An antibody Fv against the flagellar protein FliT

The binder covered a mostly helical surface of FliT from Desulfitobacteriaceae, where two stretches of chain presented leucine, alanine and isoleucine side chains among polar and charged ones. All structures were predictions, and each mutation's effect on binding was computed rather than measured.

The target sequence: MGEKTAQALWQEYHFLTKEMLKFLTKQDMELFYNLMNQREHLQRLIERAPDDGFKVSPAGRNLLREIRQDSQAIIEAMQIRMGSSKRQHQVSKAYGAASTTAVSQMNLKR

The starting Fv: VH: EVQLVQSGAEVKKPGESLKISCKGSGYGTGIYWVAWVRQMPGKGLEWMGMIYPYDGDTRYSPSFQGQVTISADKSITTAYLQWSSLKASDTAMYYCARELGIGLPFFGYWGQGTLVTVSS VL: DIVMTQTPLSSPVTLGQPASISCRSSQSLLHSDGNNYLSWLQQRPGQPPRLLIYKASNRASGVPDRFSGSGAGTDFTLKISRVEAEDVGVYYCMQTLQTPYTFGGGTKVEIK

In silico complex, binder last:
């Protein structure tokens, strides 16, 4: 993975998402937010990357499914931490739109 | 729907080894802490320890450190509790439990329990 | 280790009457995130524990509104406004602020 292919960028996005889960589960919120910012910047690169067929491959579909599931688990955890199930949808939309939009756009092109 | 399904009841003799399991439904069980809880006959609940299956990070209660091994296989979303040499005092009900949300250790999901009986 | 002390040990109650269970911790359970890391669990006869209340006062999904939790810091209370036959069992408080996680000794609720 020497160059920034769509595959390489999605693999980095997956890695950052797993690191976000790790620090969230340990309640290290400073590192969690730092990783979230890094993943947000990576999202911009993904949006501009040429399609290399990775996201429709079996490996790509599986990796993107994991990213979506992990990102949803992060959103739900943040909502529970804030203590309002009524507001969970509004807060998760704001956070989720930034972190899951690239995944949703890539899935739509299937 | 989150479900934790434990392995069946065990009848063992002192000195035998044993490994019991807790299988979680769905992808998400690998990224949540899974705890093991002991309930001796007629007694209350005791937290034995917990594991983060994704990377194997494991925490033990001091009362159980060195007495049991907690492990996991994230590829099948399963956590394990293991004895190398059972004692009669290990006779108890053993529950696994999963946290409600990531980094939110409120144990919202419980297995059905595994009864372990150790007698000669 | 954080010691959790529950009272009473046994609570015989007439159907339809309230029950109140107290839990005291040896240290504050208030985390820097503003939440109290205190749960209430119900264990019906022959069943696994069930989460009733988390964060001291939040009802878990599917828990009837006759169950309520209150308190902060070191003193916590679970109330059942009108005890029903299905509420028979043992109730535990549990702290998860720091490892080792610890339970109260349990309070048996029974119908007299």
């Amino acid at each position: 993975m020497g160059e920034k292919t769509a595959q390489a960028l999605w693999q980095e996005y997956h890695f950052l998402t797993k690191e976000m889960l790790k620090f969230l589960t340990k309640q290290d919120m400073e590192l969690f937010y730092n990783l979230m910012n890094q993943r947000e910047h990576l999202q911009r690169l993904i949006e501009r990357a040429p399609d290399d067929g990775f996201k429709v491959s079996p490996a790509g579909r599986n990796l993107l499914r994991e990213i979506r599931q992990d990102s949803q688990a992060i959103i739900e955890a943040m909502q529970i931490r804030m203590g309002s199930s009524k507001r969970q949808h509004q807060v998760s939309k704001a956070y989720g739109a930034a972190s899951t939009t690239a995944v949703s756009q890539m899935n739509l092109k299937r | 729907e989150v479900q934790l399904v434990q392995s069946g009841a065990e009848v063992k003799k002192p000195g035998e080894s044993l490994k019991i399991s807790c299988k979680g439904s769905g992808y998400g069980t690998g990224i949540y802490w899974v705890a093991w809880v002991r309930q001796m006959p007629g007694k209350g609940l005791e937290w034995m320890g917990m594991i983060y299956p994704y990377d194997g990070d494991t925490r033990y209660s001091p009362s159980f450190q060195g007495q049991v091994t907690i492990s996991a296989d994230k590829s099948i979303t399963t956590a394990y509790l293991q004895w190398s040499s059972l004692k009669a005092s290990d006779t108890a009900m053993y529950y696994c439990a999963r946290e409600l949300g990531i980094g939110l250790p409120f144990f919202g999901y419980w297995g059905q329990g595994t009864l372990v009986t150790v007698s000669s | 280790d954080i010691v959790m002390t529950q009272t009473p040990l046994s609570s015989p109650v007439t159907l339809g009457q309230p029950a109140s269970i107290s839990c005291r911790s040896s240290q504050s359970l208030l985390h820097s995130d503003g939440n109290n890391y205190l749960s209430w669990l119900q264990q019906r006869p022959g069943q696994p524990p069930r989460l009733l209340i988390y964060k001291a006062s939040n009802r878990a999904s599917g828990v009837p509104d006759r169950f309520s939790g209150s308190g902060a810091g070191t003193d916590f209370t679970l109330k059942i406004s009108r005890v029903e036959a299905e509420d028979v069992g043992v109730y535990y408080c549990m702290q998860t602020l720091q490892t080792p996680y610890t339970f109260g000794g349990g309070t048996k609720v029974e119908i007299k």

Numbering is sequential along each chain. Binder residues are marked HC (heavy chain) or LC (light chain), and unmarked residues are FliT's.

At the outset, HC Ile102, HC Gly103 and HC Leu104 of CDR-H3 spanned both stretches, Leu21 to Gln27 and Ala73 to Arg81. CDR-H1 and CDR-H2 added mainly aromatic contacts, while the light chain made polar ones with Gln27, Ile80 and Arg81. Each mutant was built on, and compared with, the working design, meaning the best so far.

The first mutant combined HC Tyr54→Glu with HC Leu104→Val, and the modelled interaction got stronger. In CDR-H2, the glutamate gave up the tyrosine's packing against Lys18, while the valine kept Ala77 and Ile80 but let go of Arg81. Hydrogen bonds to Gln27 disappeared, but Lys26 gained packing from HC Trp33 and a salt bridge with HC Asp55, which may have outweighed the losses. Both mutations were carried forward.

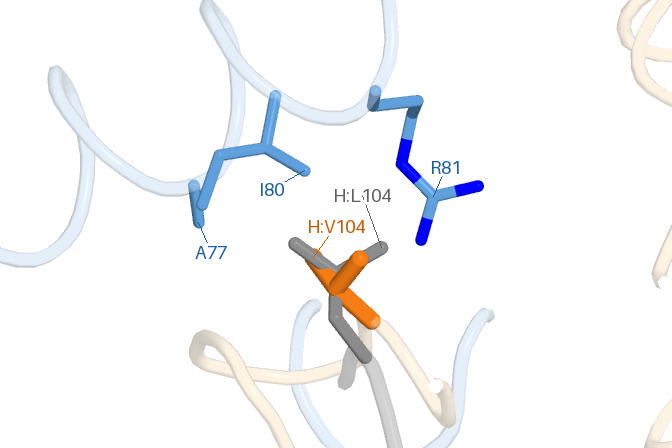
HC Leu104→Val beside Ala77, Ile80 and Arg81, with the old side chain gray, the new one orange and FliT residues blue. Each close-up shows one of several predicted models, with close polar atoms joined by dashes; the discussion ignores those that don't recur across predictions.

LC Asp33→Gly with LC Tyr54→His was far inferior by the score. The CDR-L1 aspartate had formed a salt bridge with Arg81, and the framework tyrosine had rested against Ile80. The mutant could not be placed reliably on FliT, so the cost could not be traced to either contact.

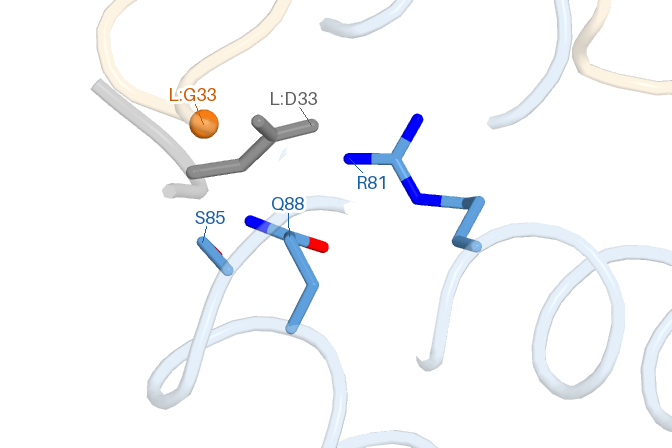
LC Asp33→Gly near Arg81, Ser85 and Gln88.

HC Ile31→Tyr, HC Ile102→Val and HC Val104→Glu together were computed to be highly unfavorable. The first position had touched Leu21, the second Leu24, Thr25 and Ala73, and the third Ala77 and Ile80. No dependable complex emerged, but a carboxylate facing that last, nonpolar pair was a plausible liability.

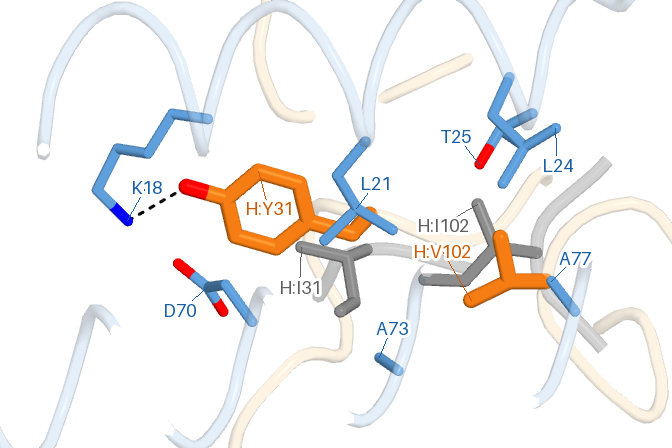
HC Ile102→Val and HC Ile31→Tyr with Leu21, Leu24, Thr25 and Ala73.

With HC Tyr27→Phe, HC Tyr52→Arg and HC Gly101→Ala, the modelled interaction became much weaker, and the binding mode uncertain. HC Tyr27 had leaned on Gln69 and hydrogen-bonded to Asp70, HC Tyr52 had covered Thr25 and Lys26, and the glycine had grazed Ile80. Losing a hydroxyl, putting a positive charge near Lys26 or restricting CDR-H3 could each have contributed.

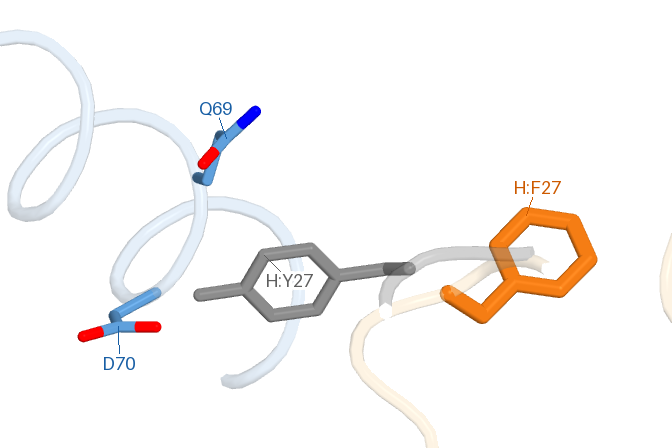
HC Tyr27→Phe, superimposed on the working design's pose, beside Gln69 and Asp70.

HC Ile102→Val with HC Phe106→Tyr was superior by the score. The shorter valine held Leu24 and Thr25 and exchanged Ala73 for Leu21, while neither ring at HC 106 made a lasting contact. The HC Gly103 backbone regained its hydrogen bond to Gln27, although HC Trp33 came off Lys26. The loop may have settled more comfortably, with an indirect role for the tyrosine possible. Both mutations joined the working design.

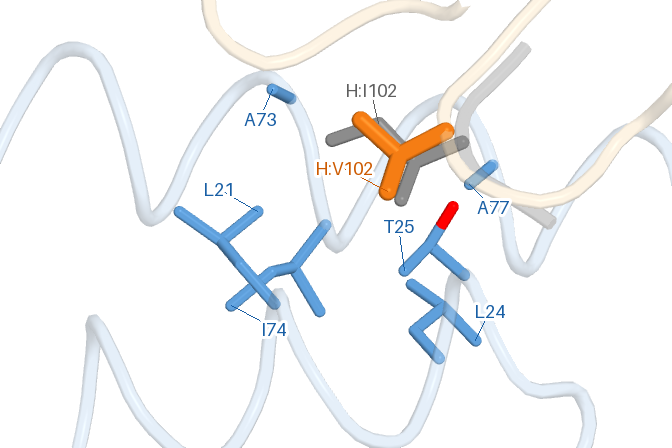
HC Ile102→Val among Leu21, Leu24, Thr25 and Ala73.

LC Tyr37→Ser and LC Lys55→Ser weakened the modelled interaction. The tyrosine had only brushed Gln27 and Arg81, but the CDR-L2 lysine had hydrogen-bonded to the backbone of Ile80. Neither serine kept a contact, presumably for lack of reach, and Gln27 switched its hydrogen bond from HC Gly103 to LC His31. The pair was dropped.

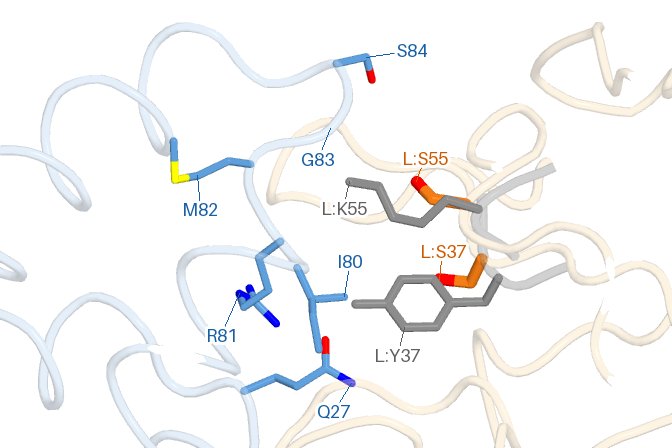
LC Lys55→Ser and LC Tyr37→Ser near Gln27, Ile80 and Arg81.

The mutant carrying HC Val102→Ile, HC Val104→Gly and LC Asp33→Asn scored as greatly inferior and gave no trustworthy complex. HC Val102 had sat against Leu21, Leu24 and Thr25, HC Val104 against Ala77, Ile80 and by now Arg81, and the aspartate had paired with Arg81. Since isoleucine had been accommodated at HC 102 before, removing the nonpolar side chain at HC 104 seemed a likelier cause.

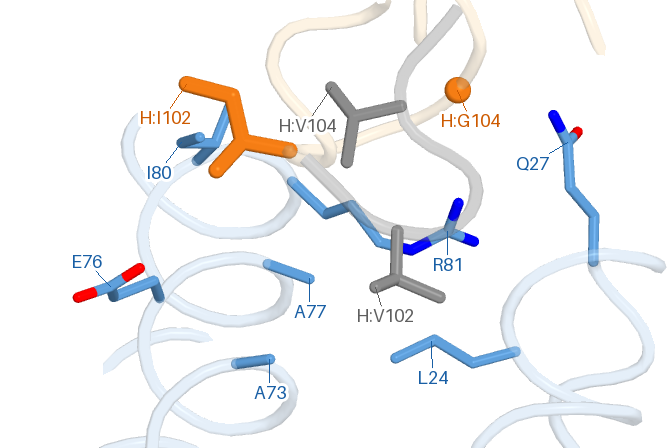
HC Val102→Ile and HC Val104→Gly, overlaid on the working design's pose, with Leu24, Ala77, Ile80 and Arg81.

In CDR-H2, HC Tyr52→Asp, HC Pro53→Leu and HC Asp55→Asn were computed to be very unfavorable. Of these, only the tyrosine had a steady contact in the working design, with Thr25, and the mutant's placement was unreliable. The contacts hardly explained so large a loss, though replacing the proline might have reshaped the loop.

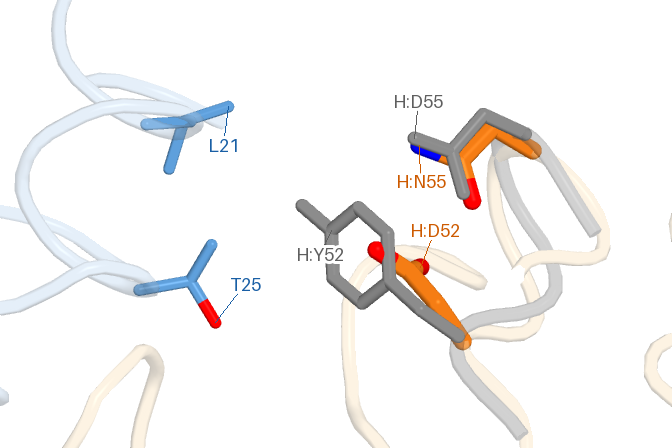
HC Tyr52→Asp and HC Asp55→Asn, superimposed on the working design's pose, near Leu21 and Thr25.

HC Tyr27→His with HC Gly103→Thr made the modelled interaction far weaker, leaving no convincing arrangement to inspect. The tyrosine had engaged Gln69 and Asp70, and the glycine backbone had hydrogen-bonded to Gln27 and Arg81. Glycine allows a close approach and unusual backbone angles, either of which a β-branched threonine might have prevented.

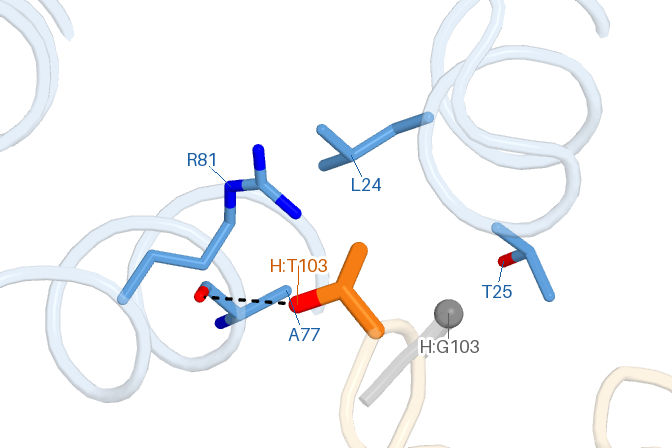
HC Gly103→Thr amid Leu24, Thr25, Ala77 and Arg81.

Combining HC Asp57→Glu, HC Gly103→Ser and HC Val104→Glu gave a far inferior score and no reliable model. The aspartate had made no lasting contact, so suspicion fell on CDR-H3. There, serine added bulk where the backbone had met Gln27 and Arg81, and glutamate brought charge to Ala77 and Ile80. Nearby Arg81 apparently did not compensate.

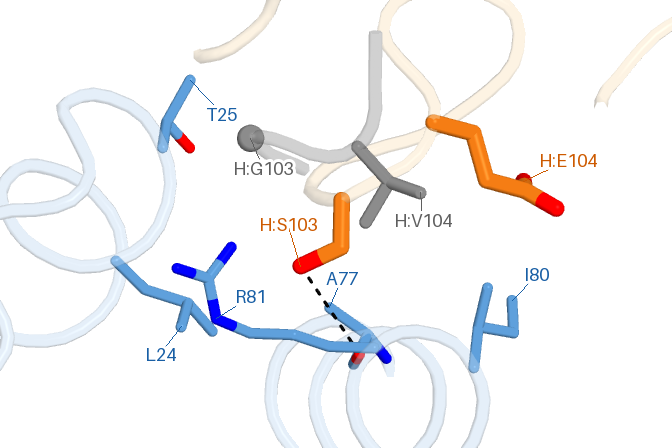
HC Gly103→Ser and HC Val104→Glu with Leu24, Ala77, Ile80 and Arg81.

HC Ile31→Val, HC Gly103→Leu and HC Val104→Ile came out strongly unfavorable in the calculation, with the new contacts undetermined. The mutations at HC 31, facing Leu21, and at HC 104, facing Ala77, Ile80 and Arg81, were conservative. Leucine in place of the hydrogen-bonded glycine was the most drastic change and the likeliest culprit.

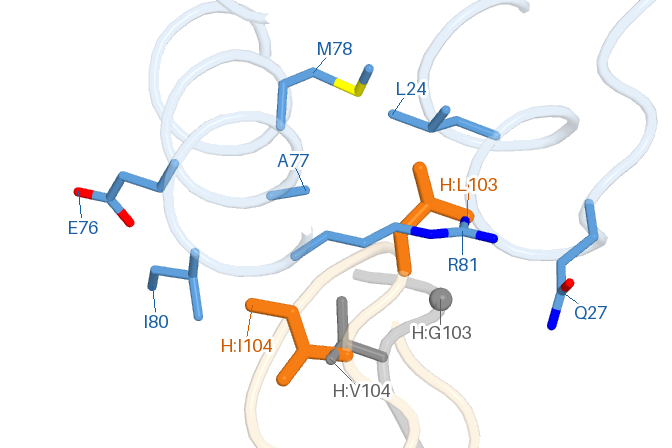
HC Gly103→Leu and HC Val104→Ile near Gln27, Ala77, Ile80 and Arg81.

After HC Tyr27→Asn, HC Val102→Met and LC Asp33→Leu, the modelled interaction was much weaker. These removed the ring lying on Gln69 and Asp70, lengthened the side chain facing Leu21, Leu24 and Thr25, and replaced the salt-bridge partner of Arg81 with a hydrocarbon. Without a credible structure, their effects remained unresolved.

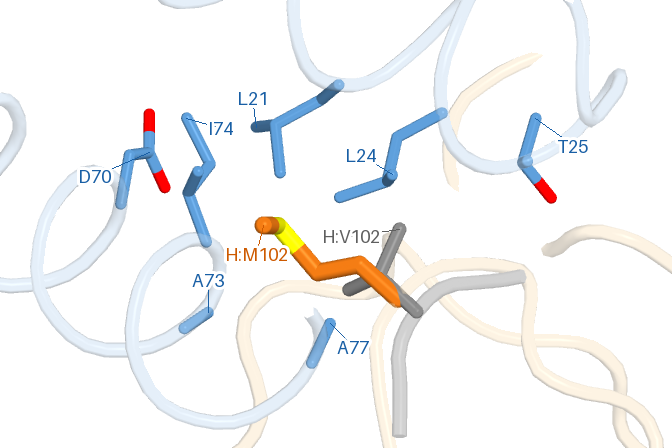
HC Val102→Met, overlaid on the working design's pose, among Leu21, Leu24, Thr25 and Ala73.

HC Gly103→Ser, HC Val104→Glu and LC His31→Ser proved far inferior by the score, with no well-defined placement. The histidine had no persistent contact in the working design. The same CDR-H3 pair had now fared badly with different companions, suggesting that it disturbed the fit around Gln27, Ala77, Ile80 and Arg81.

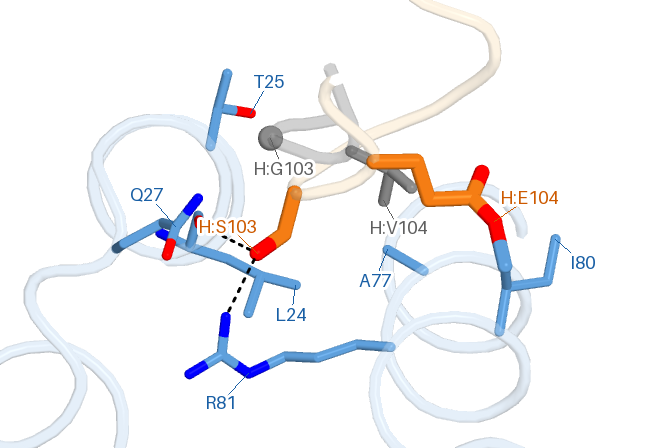
HC Gly103→Ser and HC Val104→Glu beside Gln27, Ala77, Ile80 and Arg81.

HC Tyr32→Ile with LC Asn35→Gln was computed to be sharply unfavorable. The tyrosine had only skimmed Ala73, whereas the asparagine had hydrogen-bonded to the backbone of Arg81. An extra methylene could have misplaced that amide, or the lost ring could have supported CDR-H1, but the model was too uncertain to tell.

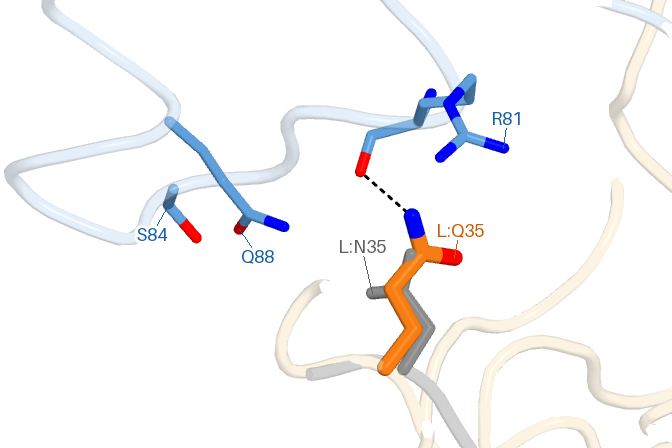
LC Asn35→Gln near Arg81, Ser84 and Gln88.

HC Gly103→Leu with HC Val104→Leu greatly weakened the modelled interaction. HC Leu103 lay against Leu24, Gln27, Ala77 and Arg81, but the glycine's backbone hydrogen bonds were gone, and HC Leu104 retained only Ile80. HC Trp33 and HC Val102 lost Thr25, and HC Leu100 lost Ile80, despite new heavy-chain contacts with Lys22, Lys26 and the Asp70 backbone. Because the starting design had accommodated HC Leu104, bulk at HC 103 probably displaced the loop.

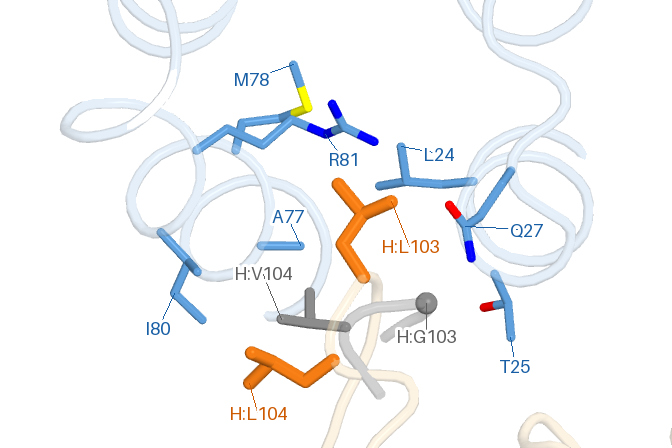
HC Gly103→Leu and HC Val104→Leu with Leu24, Gln27, Ala77, Ile80 and Arg81.

HC Ile31→Tyr, HC Tyr52→Asn and LC Asp33→Asn were computed to be favorable, and all three were kept. Where isoleucine had touched only Leu21, the tyrosine spread across Leu21, Lys22 and Thr25, and neighboring HC Tyr32 gained a hydrogen bond to Glu76. HC Asn52 scarcely reached Thr25, and LC Asn33 reduced the Arg81 salt bridge to a glancing contact. HC Tyr27 lost its Gln69 packing and Asp70 hydrogen bond, and HC Gly103 its bond to Gln27. The broader aromatic contact plausibly offset these losses, although no mutant isolated it.

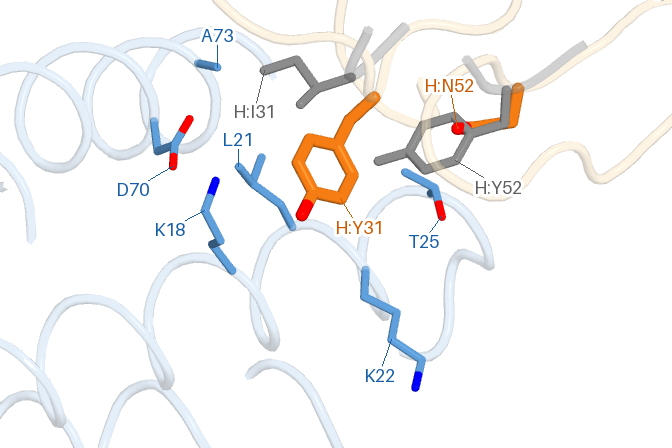
HC Ile31→Tyr and HC Tyr52→Asn beside Leu21, Lys22 and Thr25.

That mutant was the best overall, far superior to the start by the score and with a confidently predicted interface. It carried HC Ile31→Tyr, HC Tyr52→Asn, HC Tyr54→Glu, HC Ile102→Val, HC Leu104→Val, HC Phe106→Tyr and LC Asp33→Asn.

Its sequence: VH: EVQLVQSGAEVKKPGESLKISCKGSGYGTGYYWVAWVRQMPGKGLEWMGMINPEDGDTRYSPSFQGQVTISADKSITTAYLQWSSLKASDTAMYYCARELGVGVPYFGYWGQGTLVTVSS VL: DIVMTQTPLSSPVTLGQPASISCRSSQSLLHSNGNNYLSWLQQRPGQPPRLLIYKASNRASGVPDRFSGSGAGTDFTLKISRVEAEDVGVYYCMQTLQTPYTFGGGTKVEIK

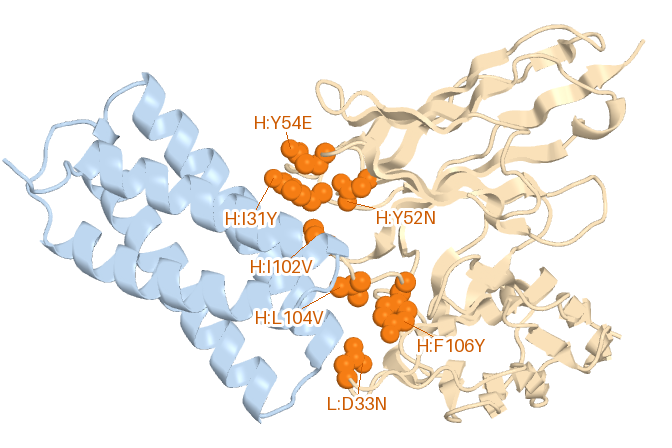
The final complex, with FliT pale blue, the binder pale orange and side chains that differ from the start as orange spheres.

The predictions favored a compact, nonpolar CDR-H3, with valine at HC 102 against Leu21, Leu24 and Thr25, glycine at HC 103, and valine at HC 104 against Ala77, Ile80 and Arg81. Beside it they favored aromatics in CDR-H1, with HC Tyr31 lying along the helix and HC Tyr32 and HC Trp33 hydrogen-bonding to Glu76 and the Thr25 backbone. HC Leu100 and LC Tyr54 covered Ile80, while polar LC Lys55 and LC Asn35 reached the backbone of Ile80 and Arg81. Acidic HC Asp55 and HC Asp57 paired with Lys26, despite the like charge of nearby HC Arg59. The salt bridge to Arg81 and the ring at HC 52 were dispensable in at least one combination.

The predictions disfavored every side chain tried at HC 103, glutamate or glycine at HC 104, and shortening LC Tyr37 and LC Lys55 together. Mutants replacing HC Tyr27 also all scored poorly, although its contacts faded in the final model. Since every mutation was tested alongside others, these preferences remain inferences about single positions.